User: What is the target, and where is its site?

Advisor: It is an N-acetyltransferase domain-containing protein, or possibly one domain of it. The site spans two helical stretches and their neighbouring loops. All structures and binding effects here are model predictions, not experimental findings.

User: Here is the target: MKTYEFKHNIPTLEEYKYLCDSVGWSNYMNFEVAETSLKNSIHCITVKDNEQIIGMGRIVGDGSIYFYIQDIVVHPEYQKHGIGKEIMHRLVAYLHENAPDKAFVGLFASQDKESFYEKFDFKDYSPNMTGMFTVISK

The starting binder is an antibody Fv: VH: EVQLQESGPSLVKPSQTLSLTCSVTGDLSYIGLWNWIRKFPGNKLEYMGYITRRGITKYNPSLESRISITRDTSKNQYYLQLNSVTTEDTATYFCARFDFEDNNLYWGQGTTLTVSS VL: QAVVTQESALTTSPGETVTLTCRSSTGAVADNYDVNWVQEKPDHLFTGLIGGTSKRVPGVPARFSGSLIGDKAALTITGAQTEDEAIYFCALETDTLTVFGGGTKLTVL

Predicted complex (target, then binder):
Amino acid sequence: MKTYEFKHNIPTLEEYKYLCDSVGWSNYMNFEVAETSLKNSIHCITVKDNEQIIGMGRIVGDGSIYFYIQDIVVHPEYQKHGIGKEIMHRLVAYLHENAPDKAFVGLFASQDKESFYEKFDFKDYSPNMTGMFTVISK
Amino acid sequence: EVQLQESGPSLVKPSQTLSLTCSVTGDLSYIGLWNWIRKFPGNKLEYMGYITRRGITKYNPSLESRISITRDTSKNQYYLQLNSVTTEDTATYFCARFDFEDNNLYWGQGTTLTVSS
Amino acid sequence: QAVVTQESALTTSPGETVTLTCRSSTGAVADNYDVNWVQEKPDHLFTGLIGGTSKRVPGVPARFSGSLIGDKAALTITGAQTEDEAIYFCALETDTLTVFGGGTKLTVL
């Protein structure tokens, strides 16, 4: 029976770059500040096959009122093996155990992944509320 | 030690609405899916749909025009309605809870419902 | 809509190893689905055996294992016992809904 190692820790910068590159995120990420960003995570799950990182996910926020799920990534060769579901389950379990009552938890879902997050009780509020973002460019 | 128990009528006439209740005890989790599944004569299983704790539902497209899954969190009960039934809806109906920790469905005992004049 | 195919029946003997398979009409199971295996015994007693393709449900005997073989999912019973005589369903879990196979009747003689 093959099992993967799920741990509560942050990836190294090299591991984070590796995962981001594997899913085509590298052009959108500022790796100069990534180490600081990862250290500021409220909670982070890494997943390894032996010693090779194959997935991660994390929670960022103020630790009290606002929480945001980010960086749910599974290496393409390991996708569709339930790893994303297990990462998400562990993140949501952490929130239920540790977040205060009425904590707001948000995320952005890729197209066609809404049903995946709905299983974890994340609700699409469109059209009453629309998720919006911008990217700072300098 | 989560237990699921289906209840409702055992006989419904064609064109009426089938209504079943799933009573859940021992379930303290905040995460899960509460599912309805039916088994036809001849051992075919059909997944009907689910509801989440917050009331988000997803239905089998073949049933979407007729099915409704709801819940009452104060009673820890989950409900199935199926409108405009025919004899083809005769089956044993199960509620089942999907547990993300175990990656498993935990099934109720099932309740047999016959659609007949 | 996917069609999930299982052997209709298999026969084995106590102590033998038997493998049940589960195939999807829409492609390789490994690439598209998380697979669950459930056992049905008389009077509609459904018991989950394997979730997440290969994770044994707590309390399930070690002789049951789940795996992928080629484009199929597999349930292997290593050292079958007479009490393993049952109907076994695979369930392909997608991002939306679950699709069940037709079930395999396992006879242990």

How do we name residues?

Advisor: H: and L: mark the binder's heavy and light chains, each numbered sequentially. Unprefixed residues, such as H89, are the target's. Each step is compared with the baseline, the best design so far.

User: H:F100, in CDR-H3, packs against K85, H89, K119 and F120. With F to L at position H:100, is binding tightened or loosened?

Advisor: Loosened, by the look of the prediction. Leucine keeps K85 and F120 but loses H89 and K119, probably because it lacks the ring's breadth.

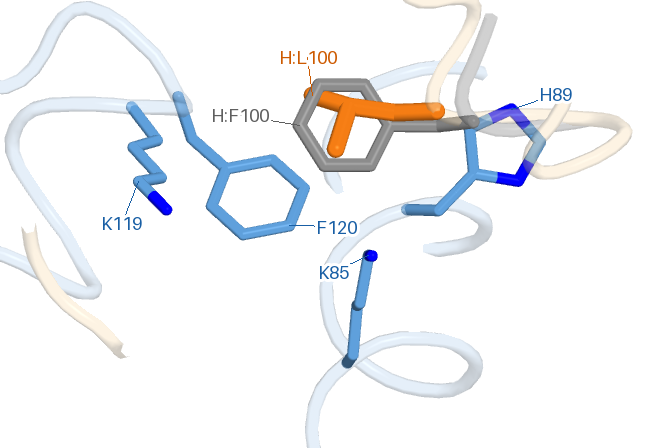
F to L at H:100 beside K85, H89, K119 and F120, with the old side chain gray, the new one orange and target residues blue. In every panel, a dashed line is a polar contact in that particular model; the text goes by what most predictions agree on, which may be fewer bonds.

User: L:N32, in CDR-L1, grazes K80. Judge N to K at position L:32: does binding drop?

Advisor: No, it is predicted to hold steady. Lysine also only grazes K80. Elsewhere, L:T53 gains a hydrogen bond to the K80 backbone and L:E93 a salt bridge with K119, without evident benefit.

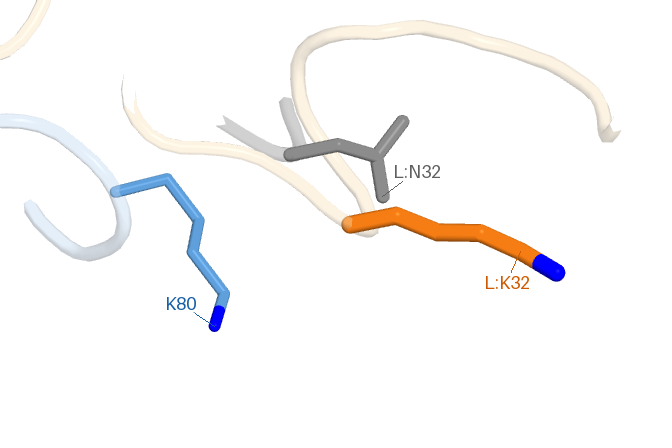
N to K at L:32, near K80.

User: H:G55, in CDR-H2, brushes D121. Would G to T at position H:55 hold the target more firmly?

Advisor: No, about as firmly as before in the model. Threonine makes no steady contact, though L:S54 now meets M1. There seems to be room for a small side chain.

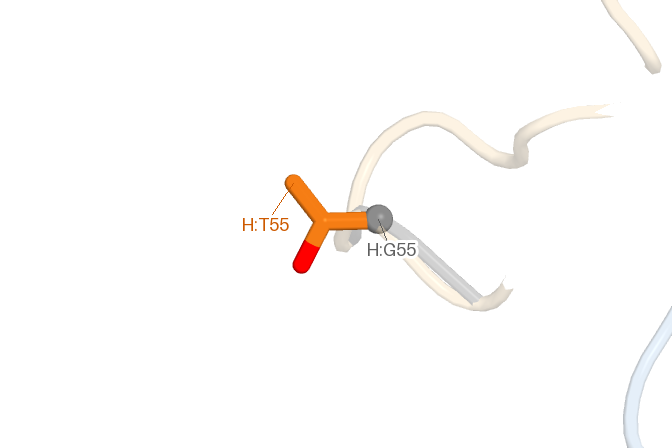
G to T at H:55, with no target residue close enough to draw.

User: L:E93, in CDR-L3, forms a salt bridge with K85. Would you expect E to S at position L:93 to loosen the hold?

Advisor: Yes, the predicted hold loosens. Serine is short and neutral and has no lasting target contact, so the lost charge pair is the likely cost.

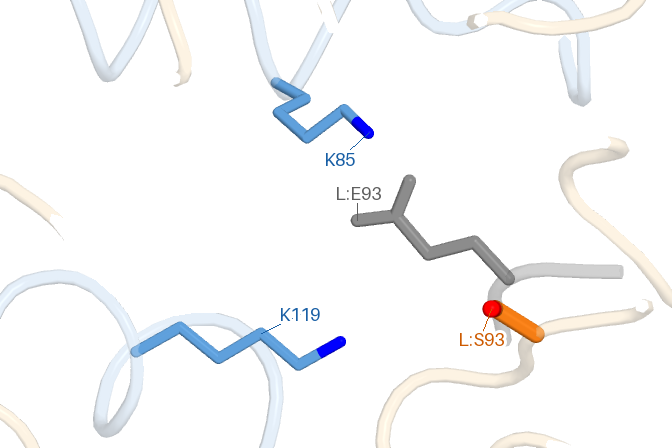
E to S at L:93, with K85 and K119.

User: Back to H:F100, lying against K85, H89, K119 and F120. Does F to Y at position H:100 tighten or loosen binding?

Advisor: Seemingly neither, as modelled. Tyrosine keeps all but K119, while H:I31 reaches F120, and L:D34 and L:T53 reach K80. Set beside leucine, this suggests the aromatic ring matters.

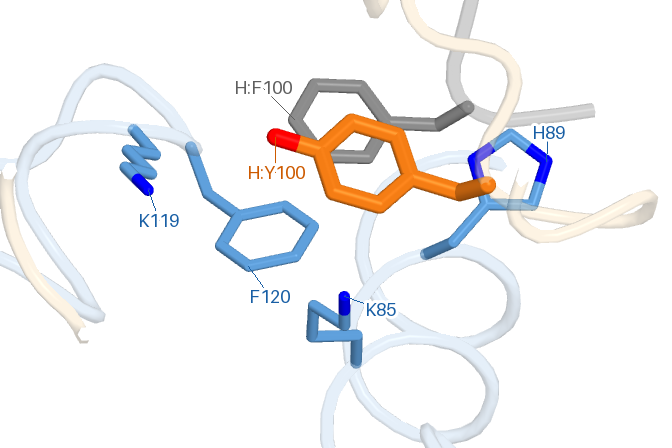
F to Y at H:100, among K85, H89, K119 and F120.

User: H:E101 rests on H89, and L:T96 touches S115 and makes a backbone hydrogen bond with K119. Take E to F at position H:101 with T to W at position L:96: does binding drop?

Advisor: Yes, predicted binding drops sharply, and the model cannot place the binder reliably. Two bulky rings may crowd the interface, but neither swap can be blamed separately.

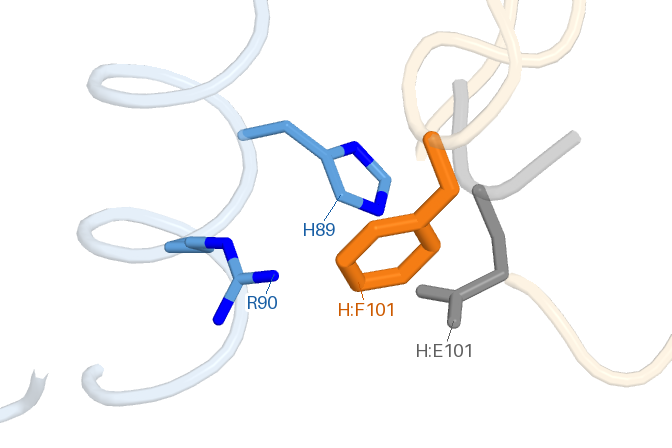
E to F at H:101, with H89 and R90.

User: H:R54, in CDR-H2, packs against D121, makes a backbone hydrogen bond with it, and also hydrogen-bonds to Y125. Would R to K at position H:54 give a firmer hold?

Advisor: Yes, the computed hold is firmer, and this becomes the baseline. Lysine keeps both D121 contacts but drops Y125, and H:E101 leaves H89. Meanwhile L:D34 and L:T53 engage K80, and L:T53 meets H81. The slimmer side chain may let the binder settle better, though similar K80 contacts bring no gain in earlier steps.

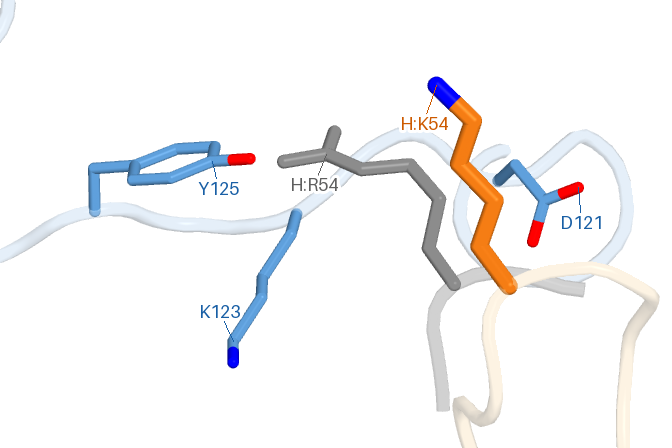
R to K at H:54, beside D121, K123 and Y125.

User: H:I56, in the same loop, lies against E118 and D121. Should I expect I to Y at position H:56 to loosen the hold?

Advisor: Yes, the model loosens it greatly and finds no dependable binding arrangement. Tyrosine is probably too large for the space isoleucine fills.

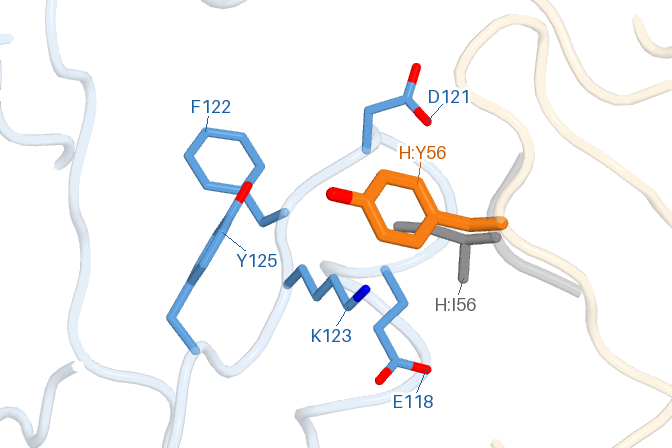
I to Y at H:56, laid onto the earlier pose, with E118, D121, F122, K123 and Y125.

User: H:I31, in CDR-H1, contacts V92 and H96. With I to V at position H:31, is binding tighter or looser?

Advisor: Neither, going by the prediction. Valine keeps V92 and trades H96 for F120, so a smaller branched, nonpolar side chain apparently serves this patch too.

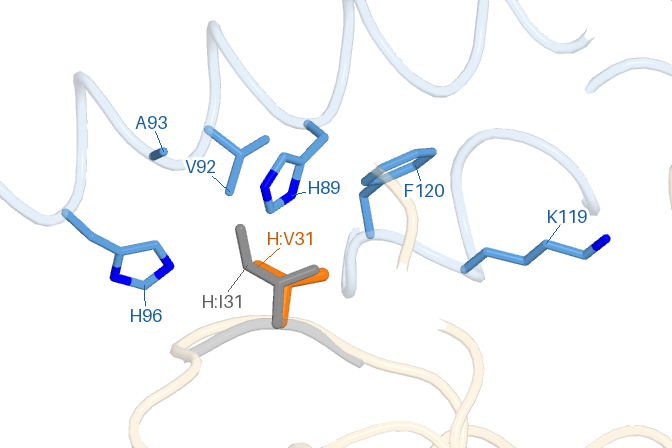
I to V at H:31, with H89, V92, A93, H96, K119 and F120.

User: H:R53, in CDR-H2, only skims D121. Judge R to Y at position H:53: does binding fall?

Advisor: No, it climbs in the prediction, and the swap joins H:K54 in the baseline. Tyrosine also only skims D121, and L:T53 loses H81, so the contacts do not explain the gain.

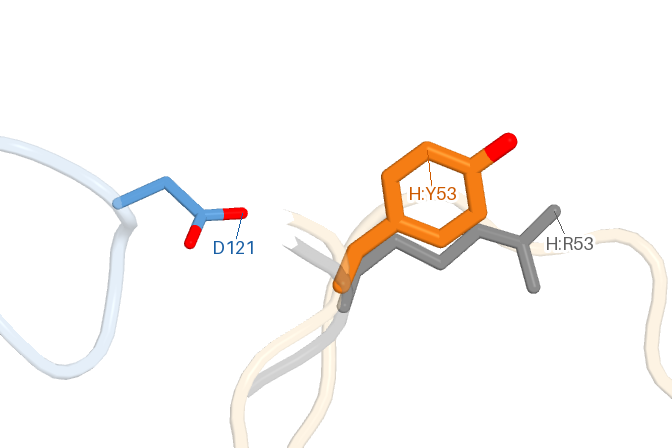
R to Y at H:53, near D121.

User: H:G55 brushes D121, and L:E93 now pairs with both K85 and K119. Would G to F at position H:55 plus E to R at position L:93 grip more firmly?

Advisor: No, far less firmly in the model, with no trustworthy pose. Arginine beside two lysines is plausibly repelled, consistent with the serine result, but the phenylalanine could also contribute.

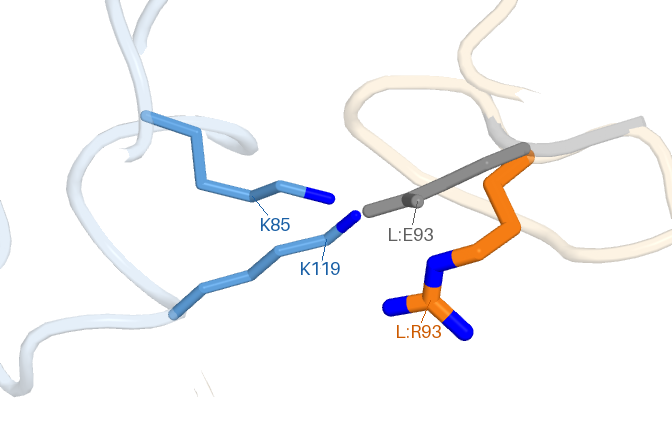
E to R at L:93, laid onto the earlier pose, with K85 and K119.

User: L:S54, in CDR-L2, has only a glancing contact with M1. Would S to A at position L:54 loosen the hold?

Advisor: No, the predicted hold is essentially unchanged. Alanine stays just as peripheral, so the hydroxyl appears dispensable.

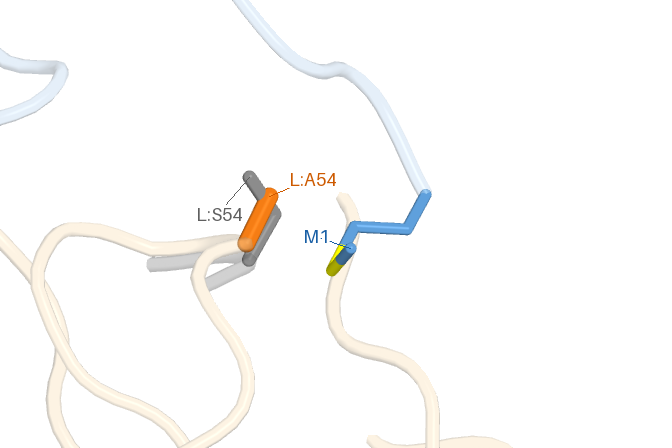
S to A at L:54, near M1.

User: In this baseline H:I31 covers H89, V92, A93 and H96, and L:N32 grazes K80. Do I to Y at position H:31 and N to R at position L:32 together tighten or loosen binding?

Advisor: They loosen it, as computed. Both new residues keep the same partners, while L:R56 loses M1. Tyrosine may fit the helix less well, or arginine may sit poorly near K80; the pair leaves this unresolved.

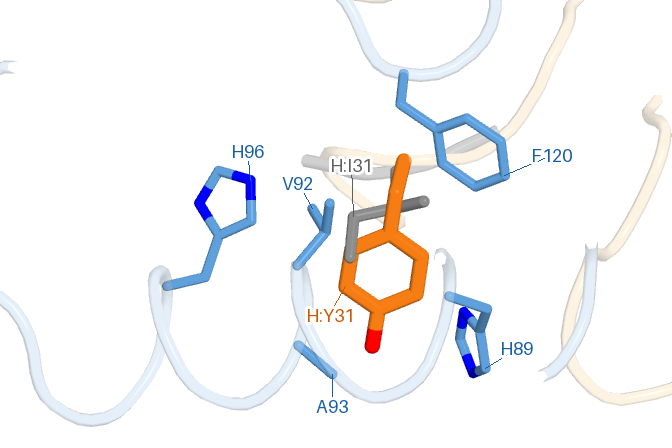
I to Y at H:31, with H89, V92, A93, H96 and F120.

User: H:Y30, in CDR-H1, leans on H96. Judge Y to G at position H:30: does binding drop?

Advisor: Yes, the model has it dropping. Glycine has no side chain to cover H96 and may also make the loop floppier.

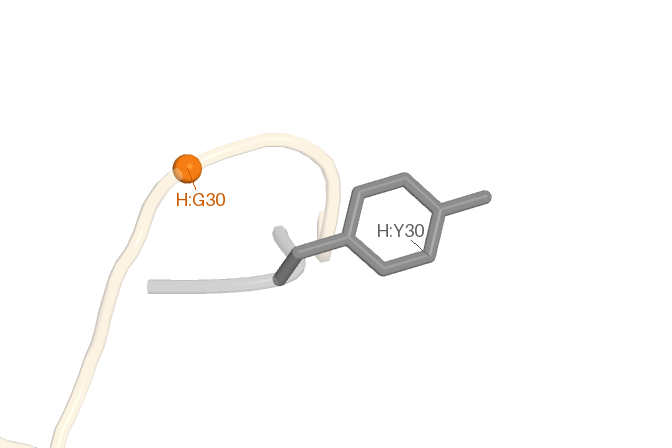
Y to G at H:30, with the old binder laid onto the new pose and no target residue close enough to draw.

User: H:I56 currently touches E118, D121 and K123. Would I to E at position H:56 hold on more firmly?

Advisor: No, less firmly by prediction. Glutamate keeps only K123, though H:I31 gains F120. The acidic E118 and D121 likely repel it. Together with tyrosine, this suggests a need for a compact, nonpolar side chain.

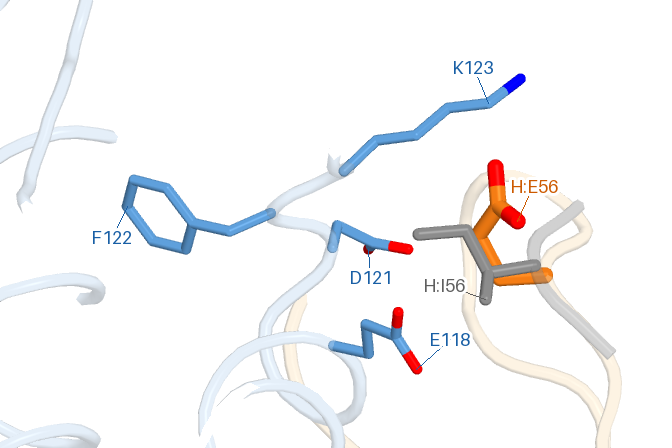
I to E at H:56, among E118, D121, F122 and K123.

User: H:Y30 still leans on H96. Would you expect Y to I at position H:30 to loosen the hold?

Advisor: No, the modelled hold stays about the same. Isoleucine keeps the H96 contact that glycine loses, so nonpolar bulk seems sufficient without a ring.

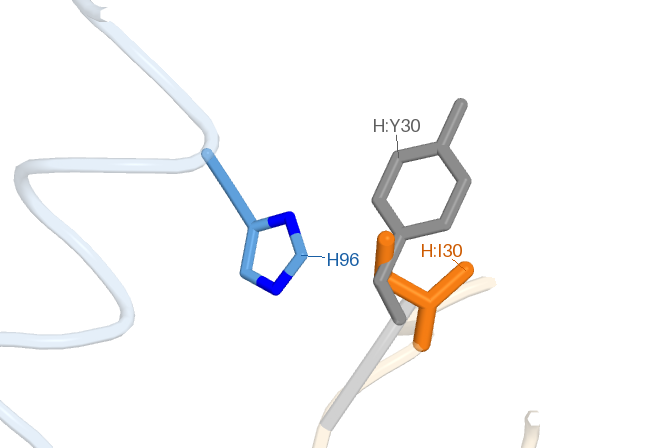
Y to I at H:30, beside H96.

User: L:N32 grazes K80, and L:T96 now has only slight contact with S115 and K119. With N to K at position L:32 and T to S at position L:96, is binding tightened or loosened?

Advisor: Tightened, by the look of the prediction, and both swaps enter the baseline. Their own contacts stay marginal, but H:F100 regains K119, while H:E101 comes near the like-charged E86. Removing threonine's methyl may ease the fit around K119. The lysine alone is neutral on an earlier baseline, but serine is never tried alone, so the credit stays with the pair.

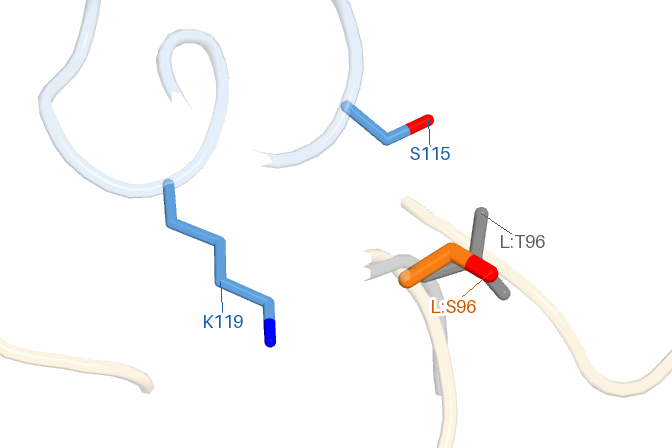
T to S at L:96, beside S115 and K119.

User: Which design comes out best overall?

Advisor: The one carrying H:Y53, H:K54, L:K32 and L:S96, which is predicted to bind far better than the start, with a confidently modelled interface.

Its sequence is: VH: EVQLQESGPSLVKPSQTLSLTCSVTGDLSYIGLWNWIRKFPGNKLEYMGYITYKGITKYNPSLESRISITRDTSKNQYYLQLNSVTTEDTATYFCARFDFEDNNLYWGQGTTLTVSS VL: QAVVTQESALTTSPGETVTLTCRSSTGAVADKYDVNWVQEKPDHLFTGLIGGTSKRVPGVPARFSGSLIGDKAALTITGAQTEDEAIYFCALETDSLTVFGGGTKLTVL

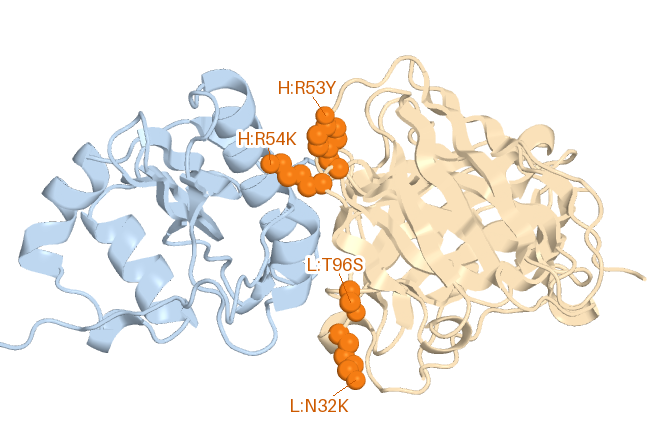
The final complex, with the target pale blue, the binder pale orange and side chains that differ from the start as orange spheres.

User: So what does this target want from a binder?

Advisor: The predictions favor acidic side chains facing its lysines. L:E93 pairs with K85 and K119, joined by L:D34 at K85 and L:D95 at K113, although those aspartates are never varied. They also favor an aromatic ring at H:100 against K85, H89 and F120, isoleucine or valine at H:31 on V92, and tyrosine or isoleucine at H:30 on H96.

Around E118 and D121, they favor isoleucine at H:56, lysine at H:54 and, for unclear reasons, tyrosine at H:53. Serine at L:96 is favored together with lysine at L:32.

They argue against removing the charge at L:93, the ring at H:100 or the side chain at H:30, and against tyrosine or glutamate at H:56. Bulky residues at H:31, H:55, H:101 and L:96, and arginine at L:32 or L:93, merit caution, though that evidence comes only from paired swaps.